The target is the cold shock domain-containing protein of Rhodococcus rhodochrous.

Target sequence: MTSRGVVRFWRREDGWGAIDCVQTPGGCWVHFSEVEIDGFRALDPGQEVDFEWQKPTGRVEGFAFMATQVRPVRAEHDR

Starting nanobody binder, numbered sequentially along the chain: EVQLVESGGGLVQPGGSLRLSCAASGFTFSDYFMSWVRQAPGKGLEWVSYILSDGSRSNYADSVKGRFTISRDNSKNTLYLQMNSLRAEDTASYYCARGSVGGGGYAVWGQGTLVTVSS

In silico complex, binder last:
């Protein structure tokens, strides 16, 4: 299921970060390999993204959710 | 003490297969996602694959996707990498790591096991 969230932080040295979303309380862990961007796969705090998520049985870096298929959101210019 | 010990490397012909193992001790293995990384002679570290703590998600570098399979057995505290269709460019020391090592952070990793793919 596709959700929209905002990047909380990104650890460039470690290649992972977190996304906040109302559907995933506590946030989603995201590995750089799950980010769908041409070139260097990284995100920036405050960046809006569309993503899929799942709830592993354990935690990942303290997060109960993890994100996949993470894509930056482009602003709409026309309605 | 936290330890990761890789094994299963060796000399193999192009097109061959190897299965690497990583024995973990000193921590609750099932709480951590694990990664494989490799370092070719004279090159930097290259991320190969990761697998979630419960095994429900894994992912691969494009260079190995479709040929390598990461897996884990939490009852044996062991991480695996099944490497098929090996190529000369897969020659490297292979390391398992607790967590991500994409940027050279402070992840815990082992001493490595050498894989040589050569005629």
């Amino acid at each position: 299921m596709t959700s929209r969230g905002v990047v909380r932080f990104w650890r460039r040295e470690d290649g992972w970060g977190a996304i906040d979303c109302v559907q995933t309380p506590g946030g989603c862990w995201v590995h750089f390999s799950e980010v769908e961007i041409d070139g260097f796969r990284a995100l920036d705090p405050g960046q809006e993204v569309d993503f899929e998520w799942q709830k592993p049985t354990g935690r990942v870096e303290g997060f109960a959710f993890m994100a996949t298929q993470v894509r930056p959101v482009r602003a709409e210019h026309d309605r | 003490e936290v330890q990761l010990v890789e094994s299963g490397g060796g000399l193999v012909q192009p097109g061959g297969s190897l299965r690497l193992s990583c024995a973990a001790s000193g921590f609750t293995f099932s709480d951590y996602f694990m990664s494989w990384v490799r370092q070719a002679p004279g090159k930097g570290l290259e991320w190969v694959s990761y697998i979630l703590s419960d095994g429900s998600r894994s992912n691969y570098a494009d260079s190995v996707k479709g040929r390598f399979t990461i897996s884990r057995d939490n009852s044996k505290n062991t991480l695996y990498l099944q490497m098929n269709s090996l190529r000369a460019e897969d020659t490297a020391s292979y390391y398992c790591a607790r967590g991500s090592v994409g940027g050279g952070g402070y992840a815990v990793w082992g001493q490595g096991t050498l894989v040589t793919v050569s005629s």

The structures and binding outcomes described here are all computed rather than measured.

## Variant 1: position 53

What swapping binder serine 53 to glycine does, basically, is boost predicted binding greatly. In CDR2, Ser53 only grazes target Gly58 and Arg59, and glycine makes no stable contact. Elsewhere, binder Ser100 settles against target Asp14, while binder Phe33 leaves target Val60. These small shifts do not explain so large a gain; glycine may let the loop adopt a more comfortable backbone shape. This variant becomes the template, the design on which further swaps are made.

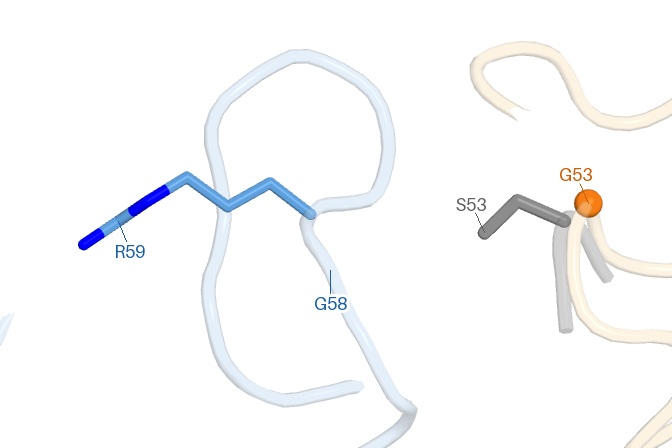
Binder serine 53 to glycine, with the old side chain in gray, the new residue in orange, and target Gly58 and Arg59 in blue. Throughout, dashed lines are the polar contacts of just the one model drawn; a bond that most other predictions lack is treated as absent in the text.

## Variant 2: positions 33, 57 and 100

Taken together, binder phenylalanine 33 to isoleucine, arginine 57 to histidine and serine 100 to glycine are predicted to give looser binding than the template. In CDR1, Ile33 keeps target Trp29 but trades Glu61 for Val60. Binder His57 offers target Glu34 a hydrogen bond in place of a salt bridge, and Gly100 in CDR3 loses the serine's hold on target Asp14. Any of these could contribute, and none is kept.

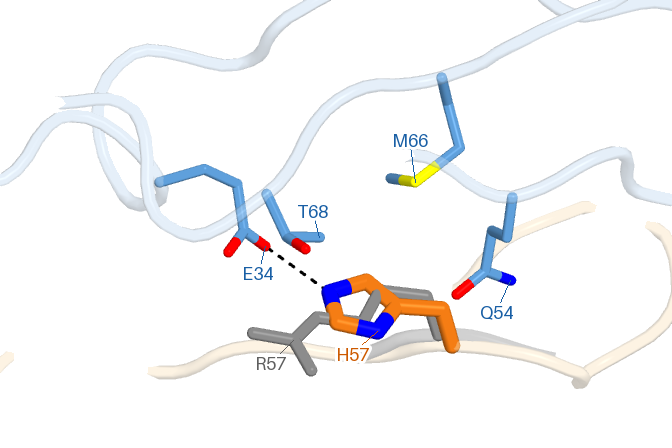
Binder arginine 57 to histidine, with target Glu34, Gln54, Met66 and Thr68.

## Variant 3: position 102

Binder glycine 102 to glutamine -> predicted affinity gain. The CDR3 glycine only brushes target Glu13 and Asp14. Glutamine lies against target Gly15, Phe32 and Phe40 and hydrogen-bonds to the Arg41 backbone, while its own backbone pairs with that of target Glu13. A long side chain with a polar tip seems suited to aromatic rings bordered by exposed backbone. Binder Ser100 also gains a hydrogen bond to target His31. The swap joins the template.

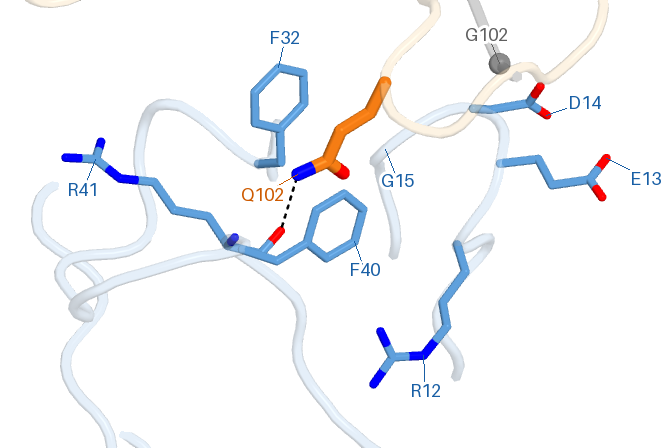
Binder glycine 102 to glutamine, the old binder overlaid on the new pose, with target Glu13, Gly15, Phe32, Phe40 and Arg41.

## Variant 4: position 52

What swapping binder leucine 52 to phenylalanine does is sharply reduce predicted binding. In CDR2, Leu52 nestles among target Trp29, Pro56, Val60 and Met66. The variant cannot be placed reliably on the target, so its contacts are unknown. A rigid ring may be too bulky for this hydrophobic pocket. The template keeps leucine.

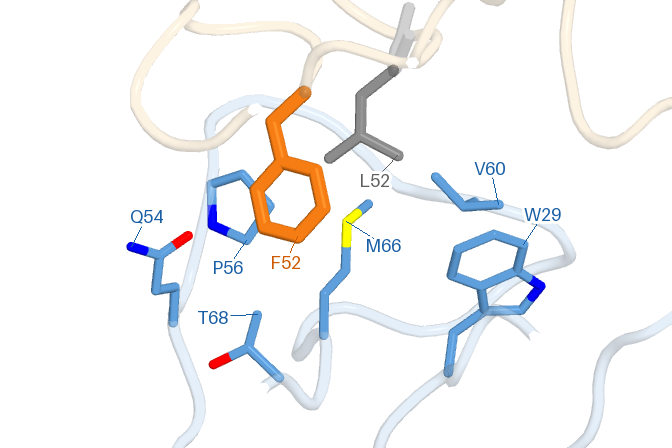
Binder leucine 52 to phenylalanine, with target Trp29, Pro56, Val60 and Met66.

## Variant 5: position 106

Taken alone, binder tyrosine 106 to aspartate may well leave predicted binding as tight as the template's. The CDR3 tyrosine hardly reaches target Asp14. Aspartate forms a salt bridge with target Arg11 and a backbone hydrogen bond to Asp14, but also brings its negative charge close to that acidic residue. Attraction and repulsion may cancel. The swap is not carried forward.

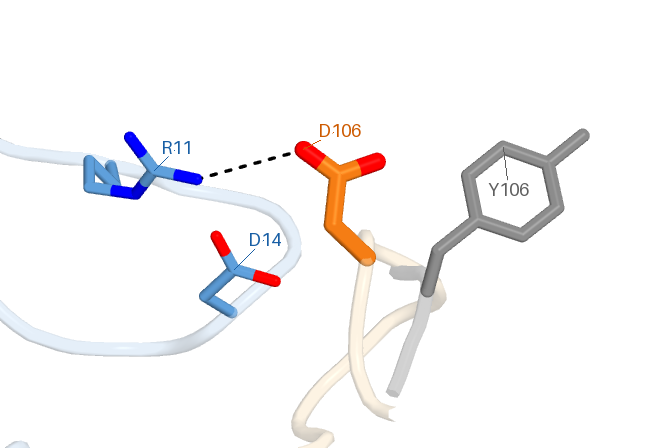
Binder tyrosine 106 to aspartate, with target Arg11 and Asp14.

## Variant 6: positions 52, 103 and 106

Binder leucine 52 to phenylalanine, glycine 103 to alanine and tyrosine 106 to lysine -> large predicted affinity loss. Binder Phe52 retains target Pro56 and Met66 but loses Trp29 and Val60, and nearby binder Tyr50 also parts from target Trp29. The CDR3 swaps leave their own contacts unchanged. Together with variant 4, this points to the ring at 52 as the likely cause. The template stands.

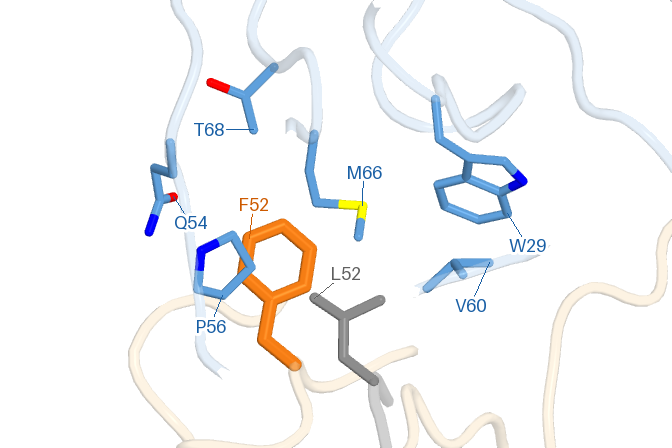
Binder leucine 52 to phenylalanine, with target Trp29, Gln54, Pro56, Val60, Met66 and Thr68.

## Variant 7: position 33

Basically, swapping binder phenylalanine 33 to leucine reduces predicted binding. Phenylalanine spans target Trp29 and Glu61, whereas leucine reaches only Trp29. Being hydrophobic appears insufficient here, and a broad, flat ring probably covers this surface better. Phe33 stays in the template.

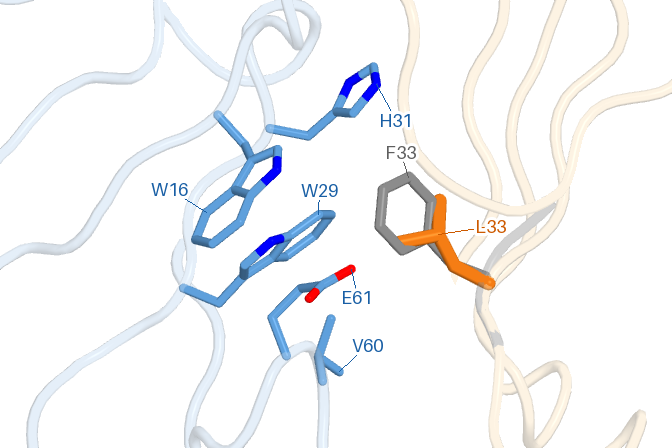
Binder phenylalanine 33 to leucine, with target Trp16, Trp29, His31, Val60 and Glu61.

## Variant 8: positions 33, 103 and 106

Taken as a whole, the variant with binder phenylalanine 33 to tryptophan, glycine 103 to glutamate and tyrosine 106 to phenylalanine is expected to bind more tightly than the template. The larger ring of Trp33 covers target Trp16, Trp29, His31 and Val60 and hydrogen-bonds to Glu61. Binder Glu103 keeps the backbone bond to target Glu13, adding a salt bridge with Arg12 and contact with Phe40. Binder Phe106 stays peripheral. Because the swaps arrive together, none can take sole credit. All three enter the template.

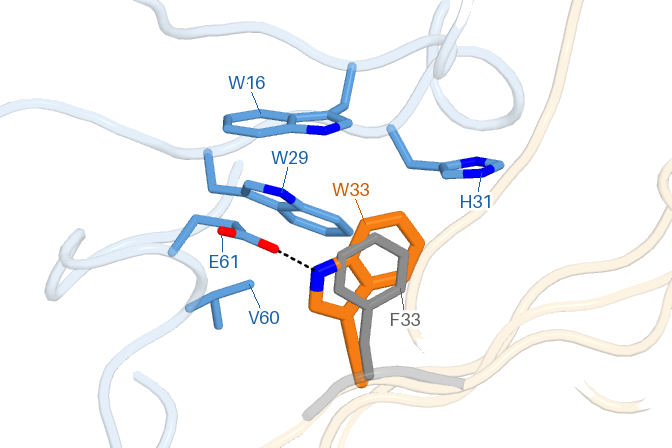
Binder phenylalanine 33 to tryptophan, with target Trp16, Trp29, His31, Val60 and Glu61.

## Variant 9: position 52

Binder leucine 52 to alanine -> large predicted affinity loss. The short methyl group reaches target Met66 but gives up Trp29, Pro56 and Val60. Binder Asp54 and Asn59 also lose hydrogen bonds to target Thr57 and Glu34, respectively. With both alanine and phenylalanine faring badly, the pocket appears to need something close to leucine's size and shape. The swap is dropped.

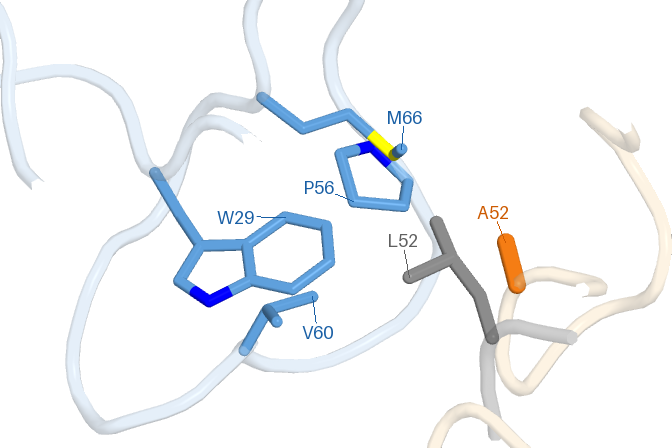
Binder leucine 52 to alanine, with target Trp29, Pro56, Val60 and Met66.

## Variant 10: positions 33, 50 and 59

What binder tryptophan 33 to leucine, tyrosine 50 to arginine and asparagine 59 to lysine do is cut predicted binding severely. In the template, both aromatic rings rest on target Trp29 and His31, while binder Tyr50 and Asn59, in CDR2, hydrogen-bond to target Glu34. No trustworthy pose emerges for the variant. Positive charges might seem a match for that glutamate, but long, flexible chains may be poor substitutes for fitted rings and a short amide. The template is unchanged.

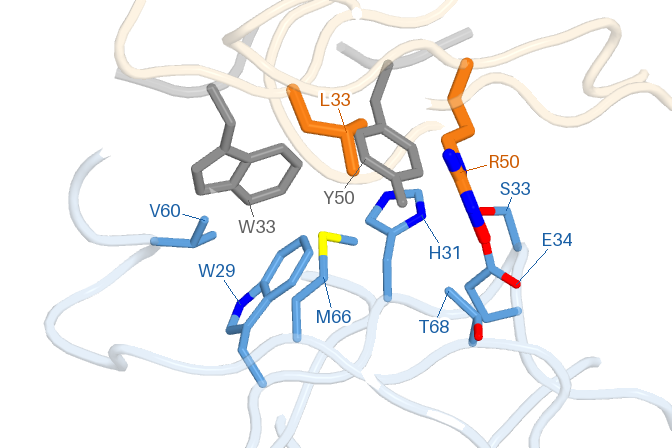
Binder tryptophan 33 to leucine and tyrosine 50 to arginine, with target Trp29, His31, Glu34 and Val60.

## Variant 11: position 33

On its own, binder tryptophan 33 to phenylalanine may well match the template in predicted binding. Phenylalanine touches target Trp29 and Glu61 but loses Trp16, His31, Val60 and the hydrogen bond to Glu61. Binder Ser100 regains a bond to the target Asp14 backbone. Either ring seems adequate in this setting, which cautions against crediting variant 8 to tryptophan alone. The template retains Trp33.

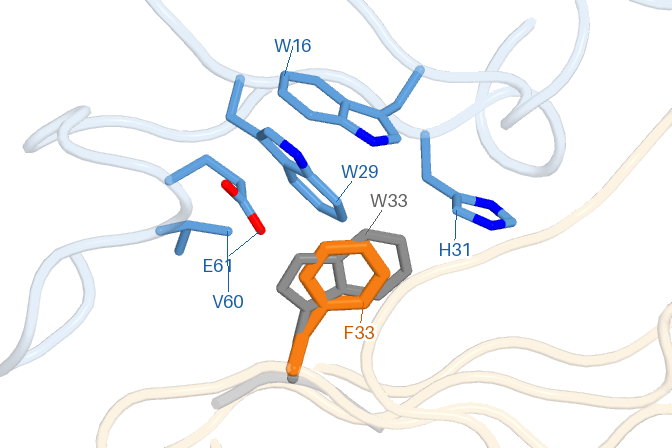
Binder tryptophan 33 to phenylalanine, with target Trp16, Trp29, His31, Val60 and Glu61.

## Variant 12: positions 59, 104 and 106

Binder asparagine 59 to proline, glycine 104 to leucine and phenylalanine 106 to tyrosine -> large predicted affinity loss. Proline, which has no hydrogen-bond donor, loses the asparagine's bonds to target Ser33 and Glu34. Salt bridges from binder Asp62 to target Arg41 and from binder Glu103 to target Arg12 also disappear. Positions 104 and 106 remain marginal, so proline is the likeliest cause, though it is not tested alone. Nothing carries forward.

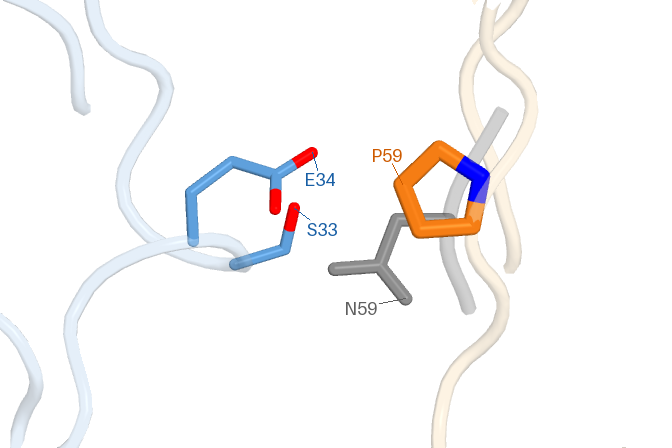
Binder asparagine 59 to proline, with target Ser33 and Glu34.

## Variant 13: positions 33, 57 and 102

The basic effect of binder tryptophan 33 to phenylalanine, arginine 57 to tyrosine and glutamine 102 to proline is much weaker predicted binding. Binder Tyr57 still lies along target Met66 and Thr68, but its link to Glu34 is now a hydrogen bond instead of a salt bridge. Binder Pro102 keeps none of the glutamine's contacts and cannot donate a backbone hydrogen bond. Since Phe33 alone is tolerated, the other swaps probably account for the loss. The template stays.

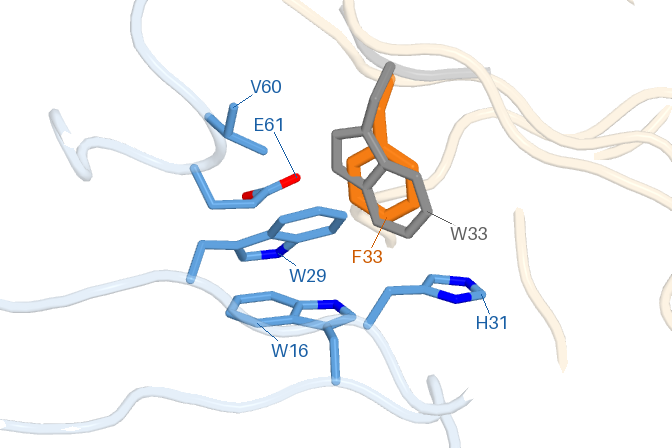
Binder tryptophan 33 to phenylalanine, beside target Trp16, Trp29, His31, Val60 and Glu61.

## Variant 14: positions 57, 102 and 103

Taken together, binder arginine 57 to tyrosine, glutamine 102 to glutamate and glutamate 103 to tyrosine are expected to bind the target less tightly than the template. The tyrosines forfeit the salt bridges to target Glu34 and Arg12. Binder Glu102 leaves target Phe32 and Phe40 and touches only Asp14. Although shaped like glutamine, it is negatively charged, which may sit poorly near target Glu13 and Asp14. The effects cannot be separated, and the variant is set aside.

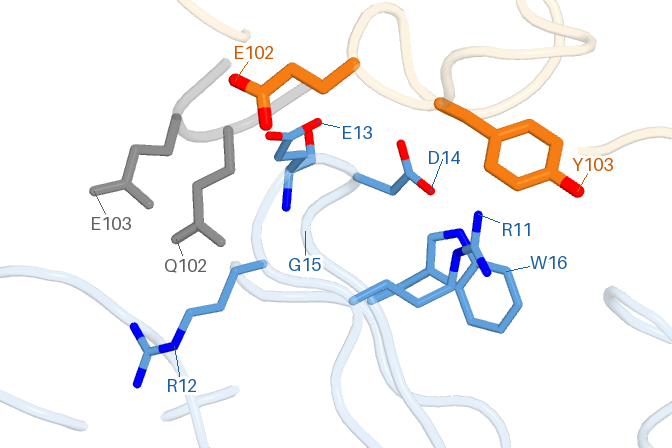
Binder glutamine 102 to glutamate and glutamate 103 to tyrosine, the old binder overlaid on the new pose, with target Arg11 through Trp16.

## Variant 15: positions 56, 57 and 104

Binder serine 56 to histidine, arginine 57 to proline and glycine 104 to alanine -> large predicted affinity loss. In CDR2, His56 loses the serine's hydrogen bond to target Gln54, and Pro57 keeps target Met66 but gives up Glu34 and Thr68. Binder Leu52 and Asn59 also shed contacts, suggesting a wider disturbance of the loop. Binder Ala104 only skims target Glu13, as glycine does. No swap is kept.

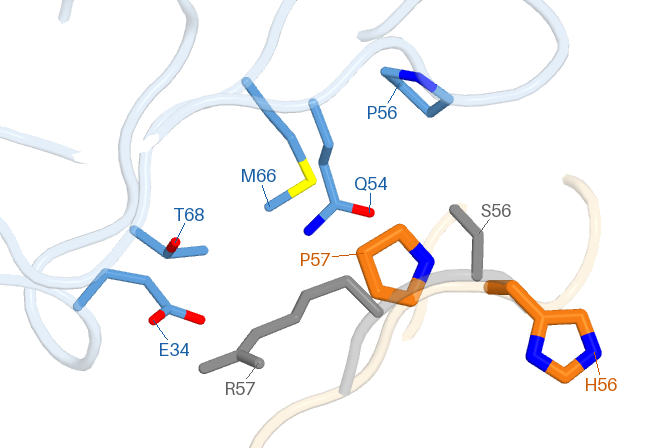
Binder arginine 57 to proline and serine 56 to histidine, with target Glu34, Gln54, Pro56, Met66 and Thr68.

## Variant 16: position 33

What swapping binder tryptophan 33 to serine does, basically, is lower predicted binding steeply. Serine makes no lasting contact with the surface around target Trp29 that tryptophan covers. It is probably too small and polar, in line with the preference for a ring suggested by variants 7 and 11. Trp33 remains in the template.

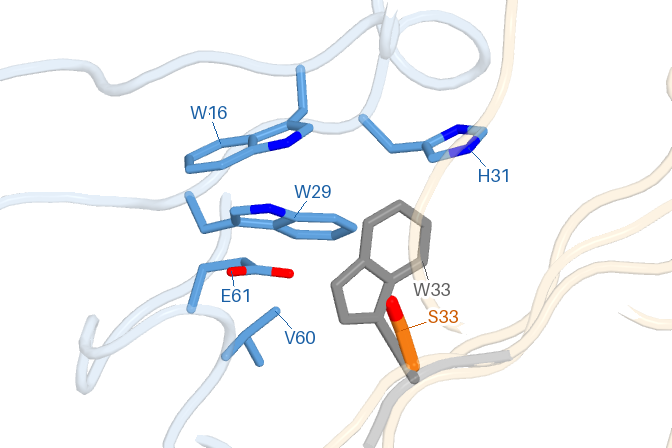
Binder tryptophan 33 to serine, with target Trp16, Trp29, His31, Val60 and Glu61.

## Variant 17: position 59

Taken alone, the binder asparagine 59 to aspartate variant is predicted to bind far less tightly than the template. Aspartate keeps a hydrogen bond to target Ser33 but loses those to the Ser33 backbone and Glu34. The salt bridge from binder Asp62 to target Arg41 goes too. Size hardly changes, so the likely problem is replacing a hydrogen-bond donor with a negative charge beside target Glu34. The template keeps asparagine.

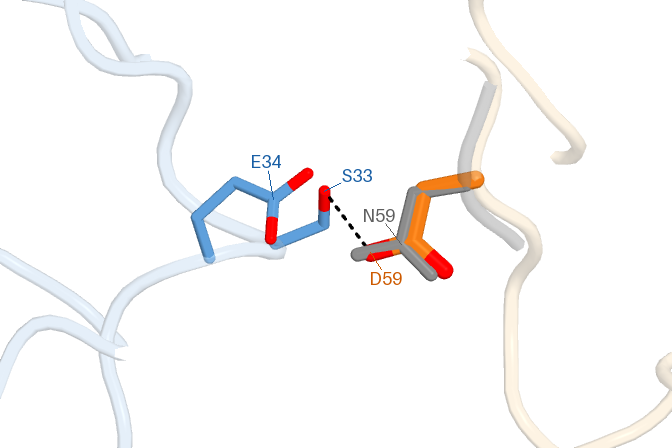
Binder asparagine 59 to aspartate, with target Ser33 and Glu34.

## Variant 18: position 103

Binder glutamate 103 to histidine -> approximate parity in predicted affinity. Histidine loses the salt bridge with target Arg12 and the contact with Phe40, but preserves the backbone pairing with Glu13. The salt bridge therefore seems dispensable, perhaps because water competes for both charges. Glu103 stays in the template.

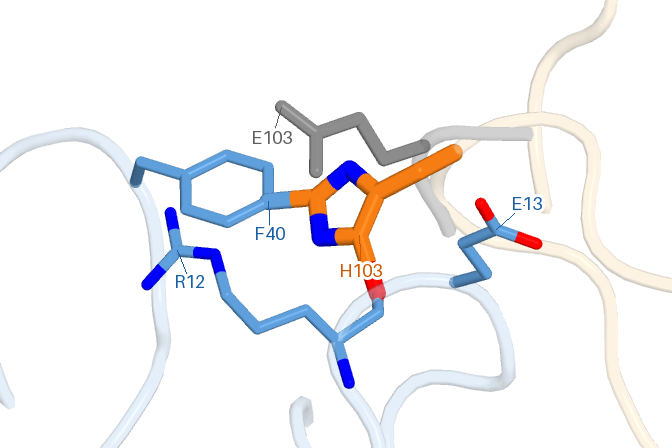
Binder glutamate 103 to histidine, with target Arg12, Glu13 and Phe40.

## Variant 19: positions 50, 100 and 101

What binder tyrosine 50 to methionine, serine 100 to leucine and valine 101 to serine do is greatly reduce predicted binding. Binder Met50 still meets target Trp29 and His31 but has no hydroxyl for Glu34. Binder Leu100 loses the hydrogen bond to target His31, while Ser101, replacing a loosely engaged valine, gains a backbone bond to target Arg11. The pose shifts as well. The lost hydroxyls may help position the binder, though no swap is isolated. The template is retained.

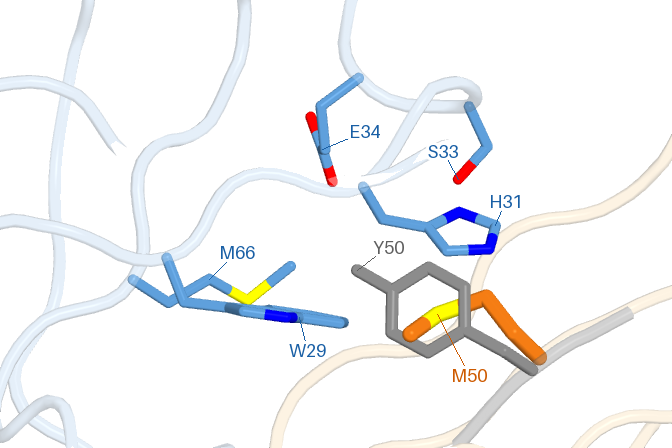
Binder tyrosine 50 to methionine, with target Trp29, His31, Ser33, Glu34 and Met66.

## Final design

The best design is variant 8, with a confidently modelled interface and far stronger predicted binding than the start. It carries serine 53 to glycine, glycine 102 to glutamine, phenylalanine 33 to tryptophan, glycine 103 to glutamate and tyrosine 106 to phenylalanine.

Final binder sequence: EVQLVESGGGLVQPGGSLRLSCAASGFTFSDYWMSWVRQAPGKGLEWVSYILGDGSRSNYADSVKGRFTISRDNSKNTLYLQMNSLRAEDTASYYCARGSVQEGGFAVWGQGTLVTVSS

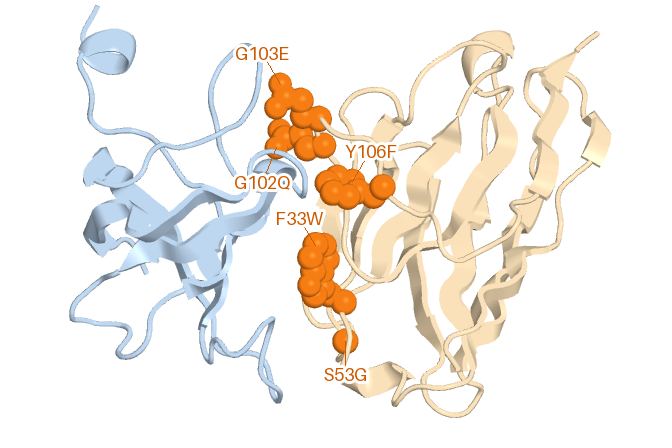
The whole final complex, with the target in pale blue, the binder in pale orange and the side chains that differ from the start as orange spheres.

## What this target wants

The predictions favor a close hydrophobic fit around target Trp29. That means an aromatic ring at binder position 33, either phenylalanine or tryptophan, and leucine at 52. Binder Tyr50 and the unvaried framework Trp47 extend this surface across target His31.

Around target Ser33 and Glu34, they favor hydrogen-bond donors and a complementary charge, supplied by binder Asn59, Tyr50 and Arg57. The evidence is firmest for Asn59, since the others change only in combinations. The clearest individual gains come from binder Gly53, possibly through loop shape, and Gln102, which reaches target Phe32, Phe40 and nearby backbone. Binder positions 103 and 106 appear more tolerant.

The predictions disfavor small or aliphatic residues at binder position 33, alanine or phenylalanine at 52, and a negative charge at 59. Combined swaps also argue against proline at 57, 59 or 102, glutamate at 102, and removing the hydroxyls at 50 and 100.